Engineer: The target is an 8-oxo-dGTP diphosphatase from Actinomycetes, possibly just one domain of it: MKEIHVVGAVFWREADPEADPAGTGAGKGAGREARRGAQILAAQRGPGKNMAGYWEFPGGKVEPGETPREALAREVREELLAEVEVGEFVGRGVYDYSFGRVILDAYLCRLEGQPRLTEHAQVRWLGADELMDVEWAPADLPILEELRRRLSAG

The starting design is a 65-residue minibinder: SKEEAEALVSSLLLKLISLQKKMAEARARIAEADEAAIKELGDLQDENKRMKALYKKKYAEMMAL

Modelled complex:
Amino acid sequence: MKEIHVVGAVFWREADPEADPAGTGAGKGAGREARRGAQILAAQRGPGKNMAGYWEFPGGKVEPGETPREALAREVREELLAEVEVGEFVGRGVYDYSFGRVILDAYLCRLEGQPRLTEHAQVRWLGADELMDVEWAPADLPILEELRRRLSAG
Amino acid sequence: SKEEAEALVSSLLLKLISLQKKMAEARARIAEADEAAIKELGDLQDENKRMKALYKKKYAEMMAL
């Protein structure tokens, strides 16, 4: 079976940290509940592609001669017209599609600047309670399972 | 308790992930069947066209005898 190595960017951002303007410097009690407002970026695949309409982490194939991190930076520049700081490895998803086995390696990323979509139909920032409001490409689902642990880790 | 609520929420998320995986598998099976059927129909239409042309030719040859 043909194996296709793919990288994906998990863009992580915090929701507005000032959900309670009356909060004190000593206690962040309301802040602990507000800290669960972390969001990740999901992108909807455009028409005319495999898995059109499904949601994914932005990214693409690792090309010959590229490291995974180089490929991810290139894909973000191409798909979002943005620069990225590629951080730690999040996890790996594997799924057997009819066109081959996709092996997705996902990395935490920081997005620099404002993204502009070049091929995705749309993007959404999803909070923890919204992660499953979209239908994910199957290869990306294991990454969500890994993120669940990080989002729920106290 | 808060721990019990957090465990339940985490468990439900895992179930939702599992459901989406099963939904994707089911959609793939439907698409595979549709692709195969579309190809089979096309092949049969081509054969029907060729056979019809042959039938008409041989019928005309028969009527000329």

What does the site look like?

Analyst: It takes in the target's helical residues A128 to L131, P138, L141, L144, E145, R148 and S152, the loop from M132 to W136, and Y54 and Y95 on strands. Every structure and binding change here is computed, with nothing measured at the bench. The starting binder, our baseline, has no reliable placement on the target, so its residues have no assignable contacts.

Engineer: If K2→Y/L13→A/Q20→I/E25→M goes into the binder's first helix, is the complex more or less stable?

Analyst: Less stable, by prediction. The mutant is no more firmly placed, so no contact explains the drop, and the baseline stays.

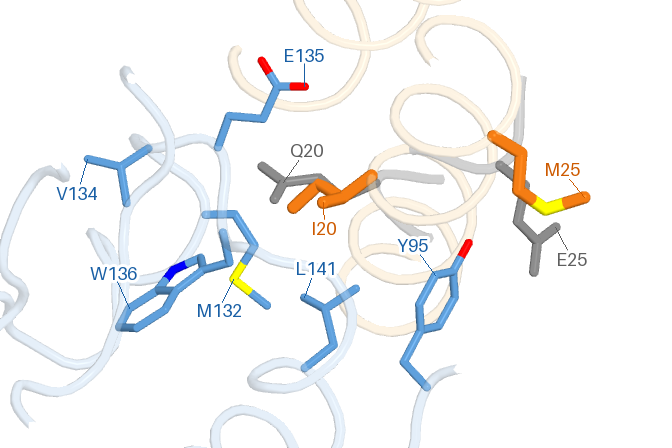
Binder swaps Q20→I/E25→M with target Y95, M132, E135 and L141, showing old side chains in gray, new ones in orange and target residues in blue. In every panel, a dashed line is a polar contact in that particular model; the text goes by what most predictions agree on, which may be fewer bonds.

Engineer: Is binding preserved in L13→G/L16→A/Q20→F/E25→D, on the same helix?

Analyst: No, predicted binding is reduced, and the position remains uncertain. Glycine and aspartate tend to destabilize helices, which may contribute, but these swaps can't be separated.

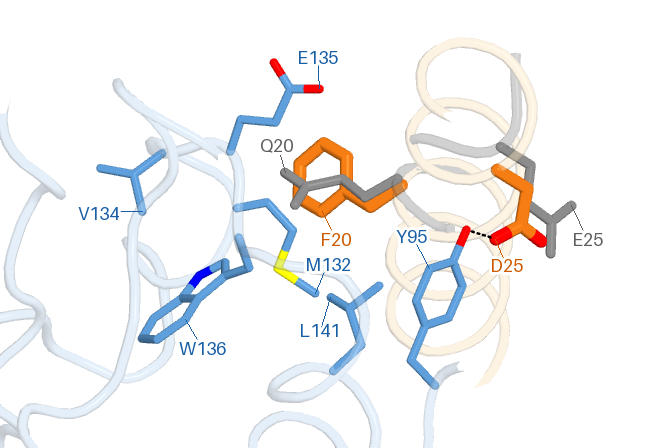
Binder swaps Q20→F/E25→D with target Y95, M132, E135 and L141.

Engineer: How does L13→R alone bind compared with the baseline?

Analyst: More weakly, in the model. This isolates the exchange of a hydrophobic side chain for a long, positive one, though without a dependable docking I can't say what arginine disturbs.

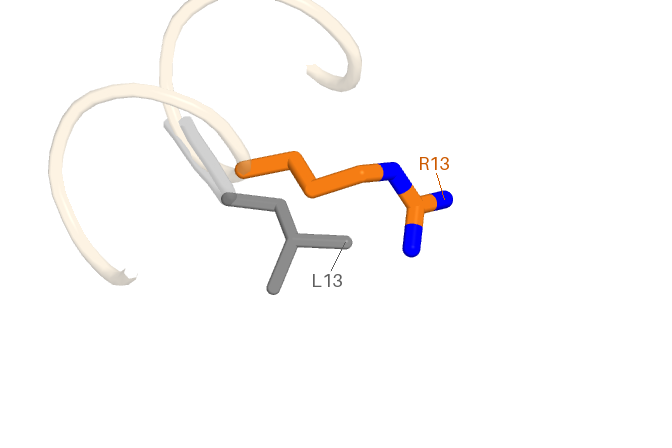
Binder swap L13→R, with the old binder overlaid on the new pose and no target residue near enough to draw.

Engineer: Before I order L13→K/L14→E, which puts opposite charges in place of neighboring leucines, does it hurt binding?

Analyst: Yes, binding is predicted to suffer. Lost hydrophobic surface is a possible cause, but there is no settled interface to check that against.

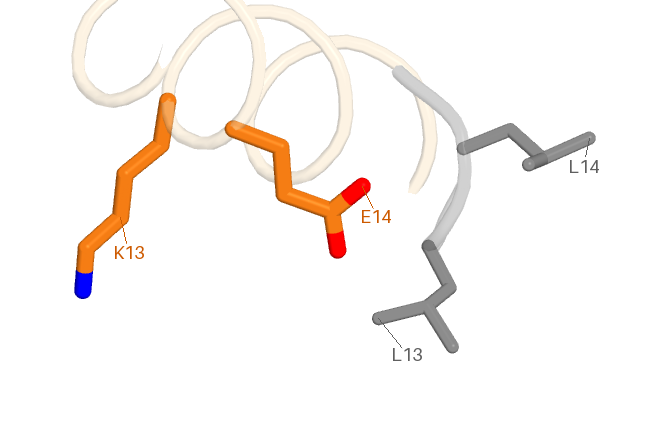
Binder swaps L13→K/L14→E, with the old binder overlaid on the new pose and no target residue within drawing range.

Engineer: What would you expect Q20→W/R27→V to do to binding strength?

Analyst: Probably weaken it, the prediction says. Both swaps make the first helix more hydrophobic, yet the binder still finds no definite seat.

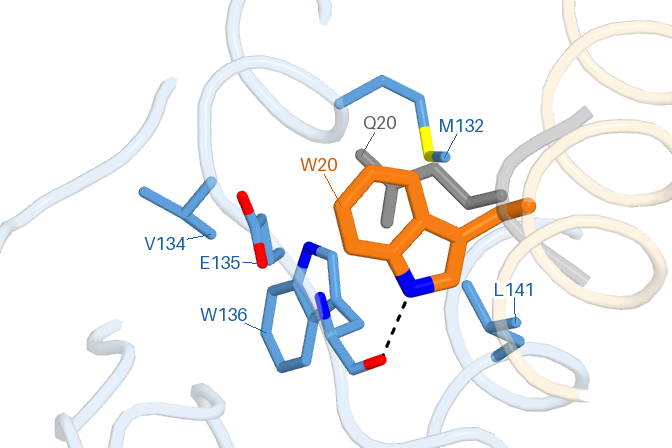
Binder swap Q20→W with target M132, V134, E135, W136 and L141.

Engineer: Back at the leucine pair, would L13→Q/L14→Q make the complex more or less stable?

Analyst: About equally stable, as computed, so the baseline stands. Neutral, helix-friendly glutamine may be easier to accommodate than charges, though both designs are too loosely placed to tell.

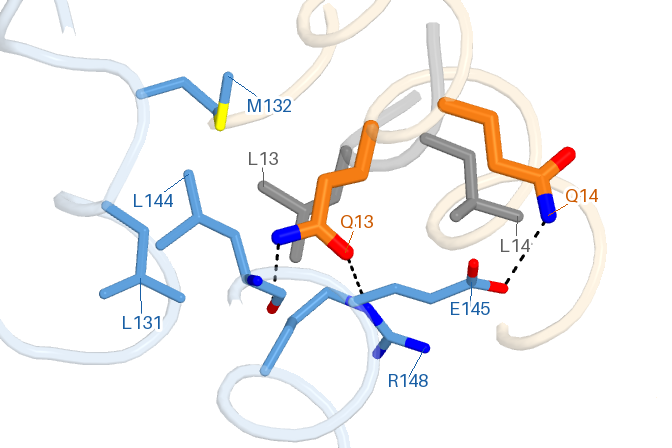
Binder swaps L13→Q/L14→Q with target L131, M132, L144, E145 and R148.

Engineer: Does binding survive K2→G/M23→I, one swap at the start of the first helix and one well along it?

Analyst: Yes, it is essentially preserved in the prediction. The docking stays unresolved, and neither swap is kept.

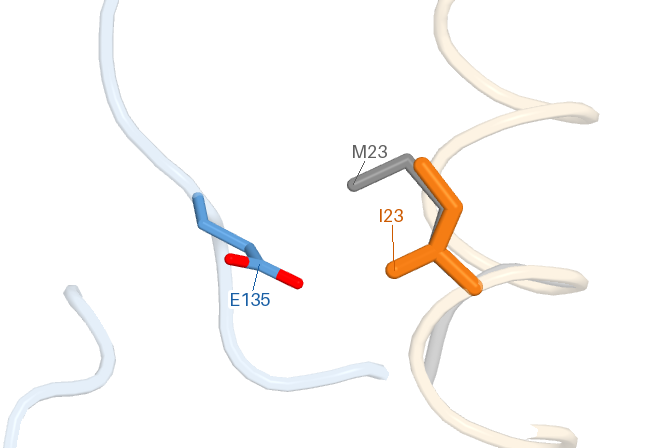
Binder swap M23→I with target E135.

Engineer: How does I17→K/Q20→M, about a helical turn apart, compare with the baseline?

Analyst: It is modelled to bind more weakly. Position 17 gains a charge while 20 loses its amide, and the uncertain geometry can't tell us which matters.

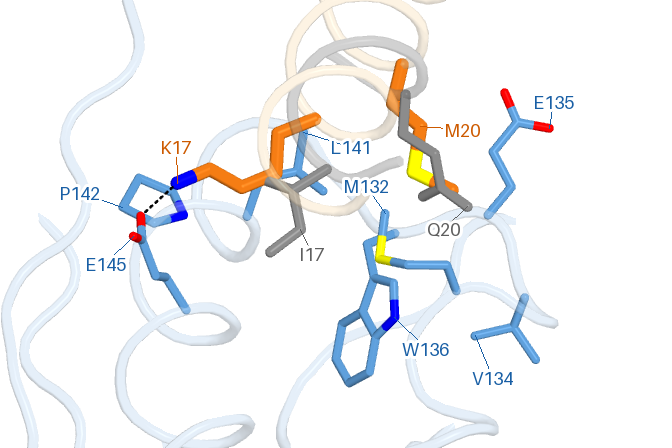
Binder swaps I17→K/Q20→M with target M132, E135, L141, P142 and E145.

Engineer: Would ordering K2→R/Q20→Y cost me any binding?

Analyst: Yes, a loss is predicted. The swap at 2 conserves charge, while the one at 20 adds a bulky ring. No trustworthy contacts emerge to implicate either.

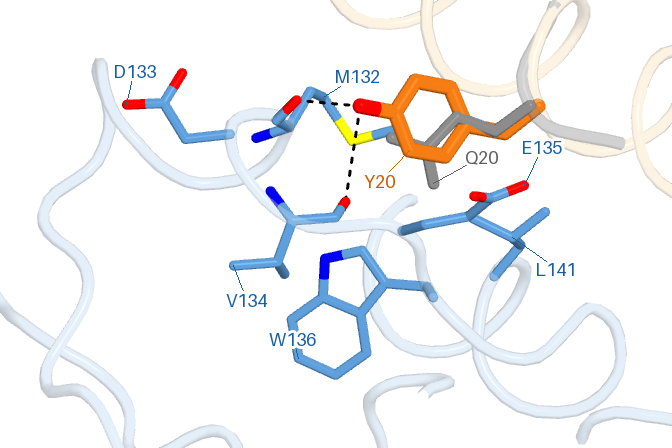
Binder swap Q20→Y with target residues M132 to W136 and L141.

Engineer: What do you expect from L13→E/L14→K/I17→N/A24→M?

Analyst: Weaker predicted binding, again without a clear placement. The mutant turns a hydrophobic patch on the first helix polar, which could remove surface useful for docking.

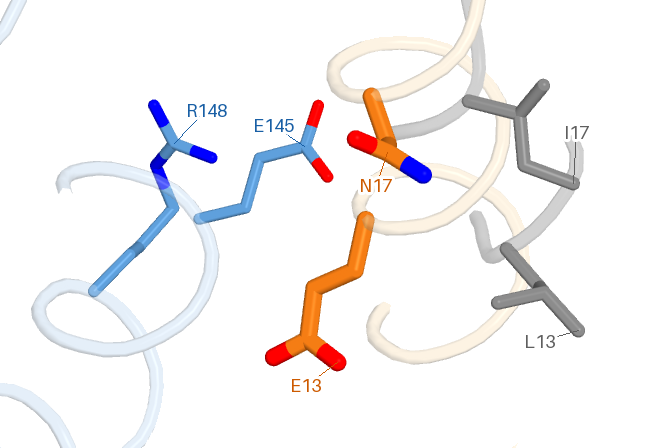
Binder swaps L13→E/I17→N with target E145 and R148, the old binder overlaid on the new pose.

Engineer: With K2→R/L13→K/Q20→N/E32→D, does the complex gain or lose stability?

Analyst: It loses stability in the calculation. Most of these swaps are conservative, and L13→K echoes the unfavorable L13→R, but that is only a suspicion while the binder has no fixed position.

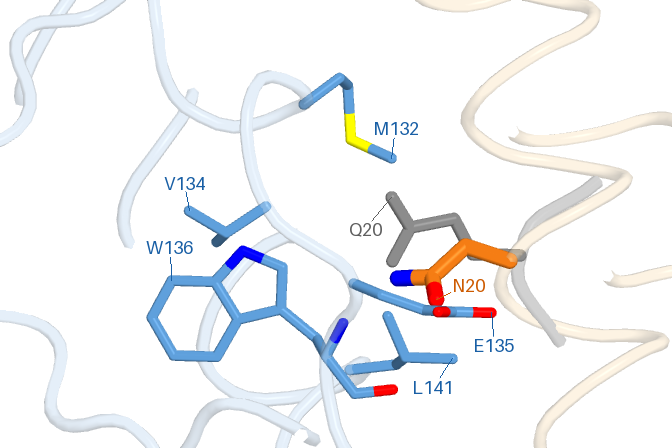
Binder swap Q20→N with target M132, V134, E135, W136 and L141.

Engineer: Is binding retained with L16→V/I17→V/K21→Y/R27→Y?

Analyst: No, it is computed to fall. Aliphatic side chains shrink and positive ones become aromatic, all without establishing an interface, so the cause stays open.

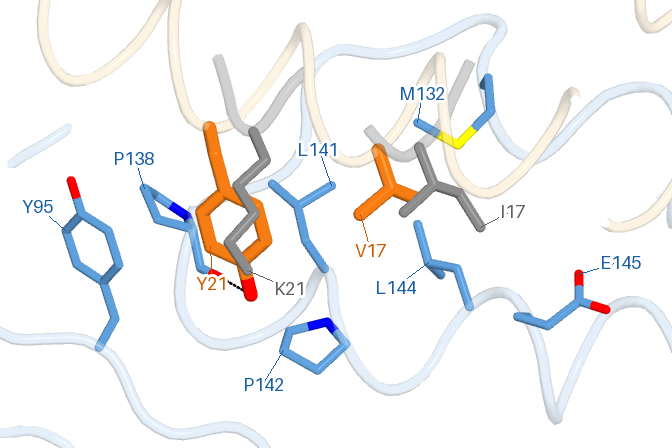
Binder swaps I17→V/K21→Y with target Y95, M132, P138, L141 and E145.

Engineer: How does Q20→Y bind on its own, relative to the baseline?

Analyst: More weakly, according to the model, so tyrosine needs no accompanying swap to lower it. Every mutant replacing Q20 so far fares worse, hinting that glutamine suits this spot, although no reliable contacts show why.

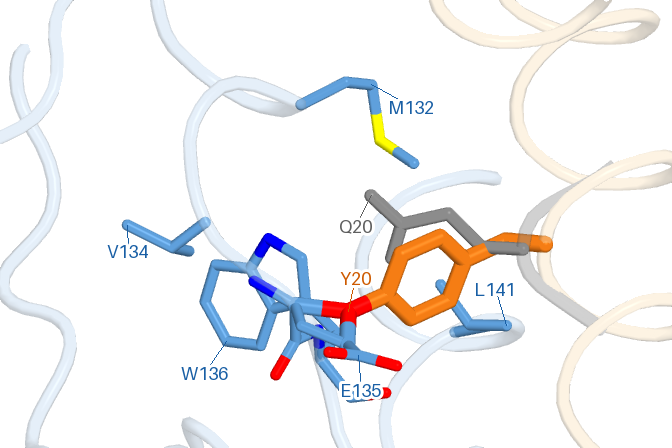
The single binder swap Q20→Y with target M132, V134, E135, W136 and L141.

Engineer: N48→F is on the second helix, where the asparagine has no assignable partner. Before I order it, does it hurt binding?

Analyst: No, it is predicted to help greatly. The binder now docks convincingly, with F48 resting against target M132. Methionine's flexible, nonpolar side chain suits an aromatic ring, so I infer that covering it anchors the binder in a way the small, polar asparagine cannot. This mutant becomes the baseline.

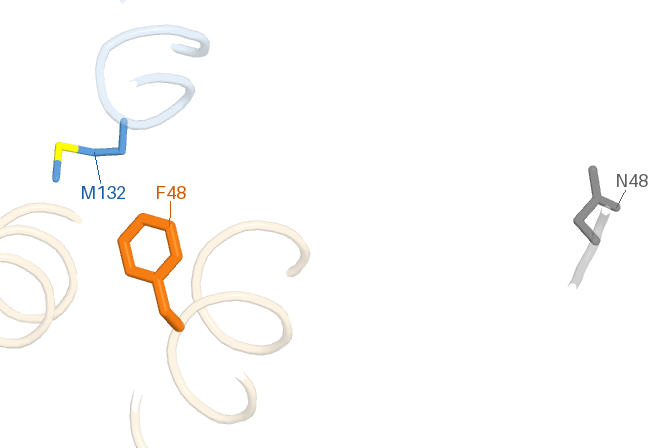
Binder swap N48→F with target M132, the old binder overlaid on the new pose.

Engineer: In that baseline, I17 on the first helix lies against target M132 and L141. What would you expect I17→H to do?

Analyst: Weaken predicted binding sharply. H17 still meets target L141, reaches P142 and hydrogen-bonds to E145, but it leaves M132. The new bond apparently can't repay the loss of snug hydrophobic packing. The baseline keeps isoleucine.

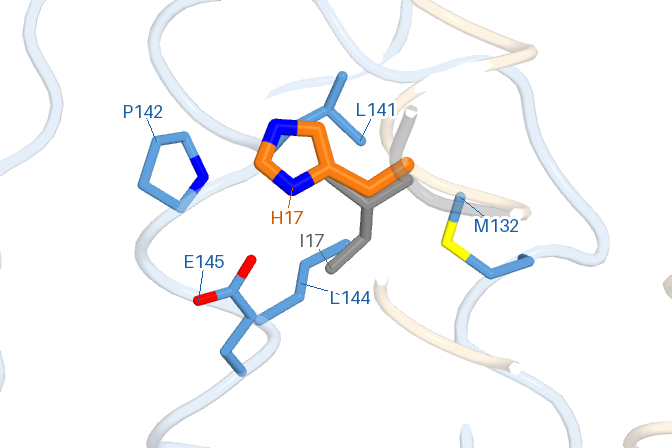
Binder swap I17→H with target M132, L141, P142, L144 and E145.

Engineer: Take E6→Q/L16→Y/Y55→H/K56→Q. On the first helix, E6 forms a salt bridge with target R148, and L16 touches target M132. On the second, Y55 hydrogen-bonds to the target's A128 backbone and leans on D129, while K56 bonds to the target's D129 backbone and pairs with D133. More stable or less?

Analyst: Far less stable, by prediction, and the binder loses its defined position altogether. Glutamines can't make those salt bridges, histidine has less reach than tyrosine, and a ring at 16 may crowd target M132. Any of these could contribute, and none is carried forward.

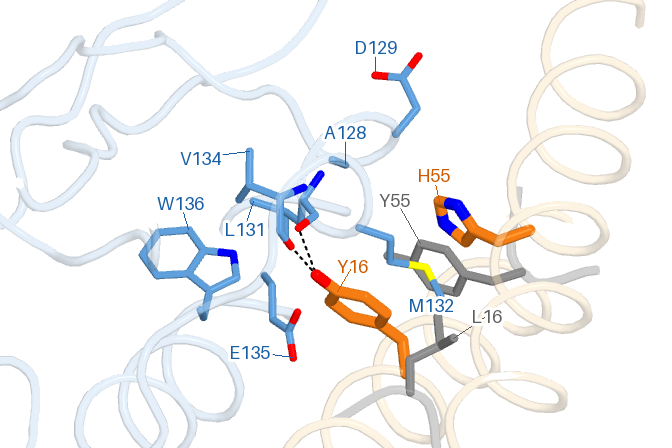
Binder swaps L16→Y/Y55→H with target A128, D129, L131, M132 and E135.

Engineer: Is binding preserved in L13→F/K21→L? Both are on the first helix, L13 contacting target M132 and R148, and K21 contacting target Y95.

Analyst: Preserved and improved, the model says. F13 keeps those partners and adds target L131, L144 and E145. L21 stays on target Y95 and also meets P138 and L141. Both plausibly cover nonpolar surface more fully, though neither is assessed alone.

Elsewhere, binder S10 shifts its hydrogen bond from target R148 to E145, and binder Y55 gains contact with R148. Binder Y59 trades its hydrogen bond to target S152 for packing, and binder K56 loses its bond to the target's D129 backbone. This is the new baseline.

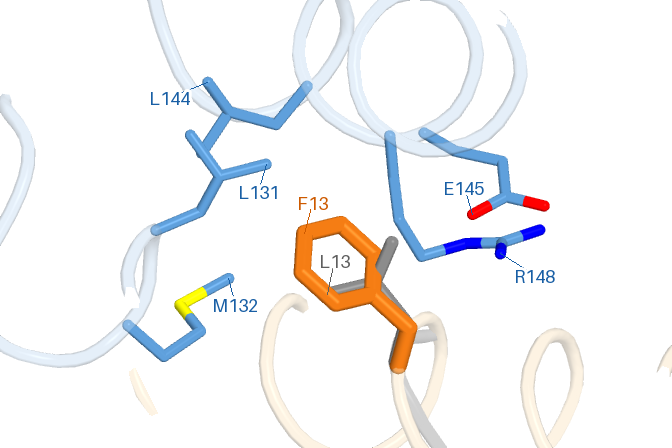
Binder swap L13→F with target L131, M132, L144, E145 and R148.

Engineer: How does S10→R/E25→D/M62→W/L65→A compare? On the first helix, S10 hydrogen-bonds to target E145 and E25 to target Y95. M62, on the second, only grazes target S152, and L65 in the tail has no lasting partner.

Analyst: It is predicted to bind much more tightly. R10 lies along target E145 and forms a salt bridge with it, and W62 settles against target S152. Neither D25 nor A65 holds a persistent contact, so the bond to target Y95 is gone. Binder K56 regains its bond to the target's D129 backbone, and binder Y59 returns from packing against target S152 to hydrogen bonding with it.

The charge pair and the broad tryptophan ring are the likeliest sources of the gain, but no swap is isolated. All four enter the baseline.

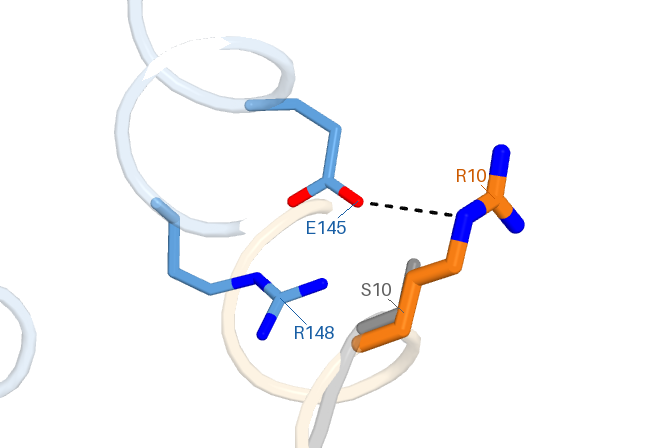
Binder swap S10→R with target E145 and R148.

Engineer: Before I order R27→F/K56→L, does it hurt binding? R27 on the first helix makes a salt bridge with target E135. K56 on the second makes one with target D133 and bonds to the target's D129 backbone.

Analyst: Yes, predicted binding suffers. F27 just brushes target Y54, and L56 rests on target D129 without any polar bond. Binder K52 also loses its packing against target M132, as does binder Y55 against target D129. These acidic target residues probably need positive partners, though the two swaps can't be weighed separately. The baseline stays.

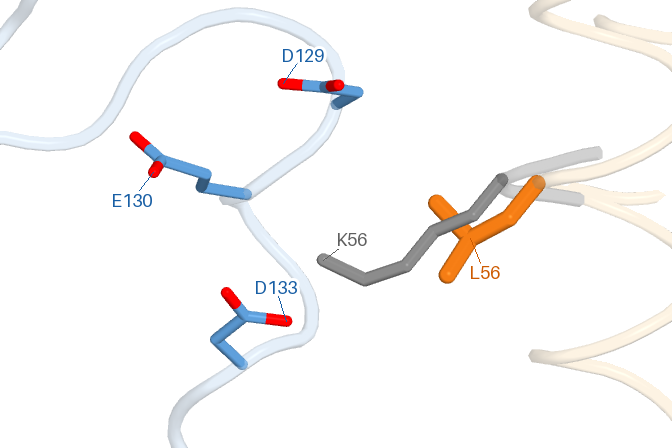
Binder swap K56→L with target D129, E130 and D133.

Engineer: Which design comes out best overall?

Analyst: The one carrying S10→R/L13→F/K21→L/E25→D/N48→F/M62→W/L65→A. Its modelled interface is well defined, and its predicted binding is far better than the start's: SKEEAEALVRSLFLKLISLQLKMADARARIAEADEAAIKELGDLQDEFKRMKALYKKKYAEWMAA

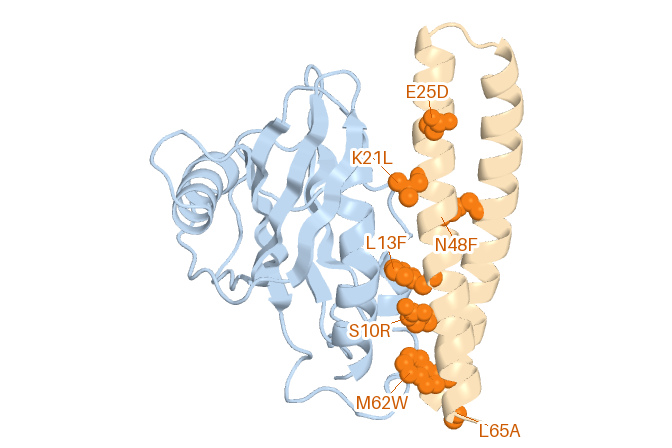
The whole final complex, with the target in pale blue, the binder in pale orange and side chains that differ from the start as orange spheres.

Engineer: So what does this target want from a binder?

Analyst: The predictions favor a hydrophobic center around target M132 and L141. Binder F48 and L16 cover M132, F13 spans from there to L144 and R148, I17 sits on L141, and L21 extends to Y95 and P138. Phenylalanine at 48 is the one gain shown by a single swap. Beside that center, binder Q20 hydrogen-bonds to the backbone of target V134 and W136, which may explain why glutamine suits it.

Around the edge, they favor positive side chains facing the target's acids: binder R10 with E145, R27 with E135, and K52 and K56 with D133. Aromatics complete the second helix's contribution, with binder Y55 bonding to the target's A128 backbone, and Y59 and W62 meeting target S152.

They argue against charge at binder position 13, histidine at 17, tyrosine at 20, and making 27 and 56 hydrophobic together. Added hydrophobic bulk appears useful where it covers nonpolar target surface, and costly where it replaces the edge's salt bridges.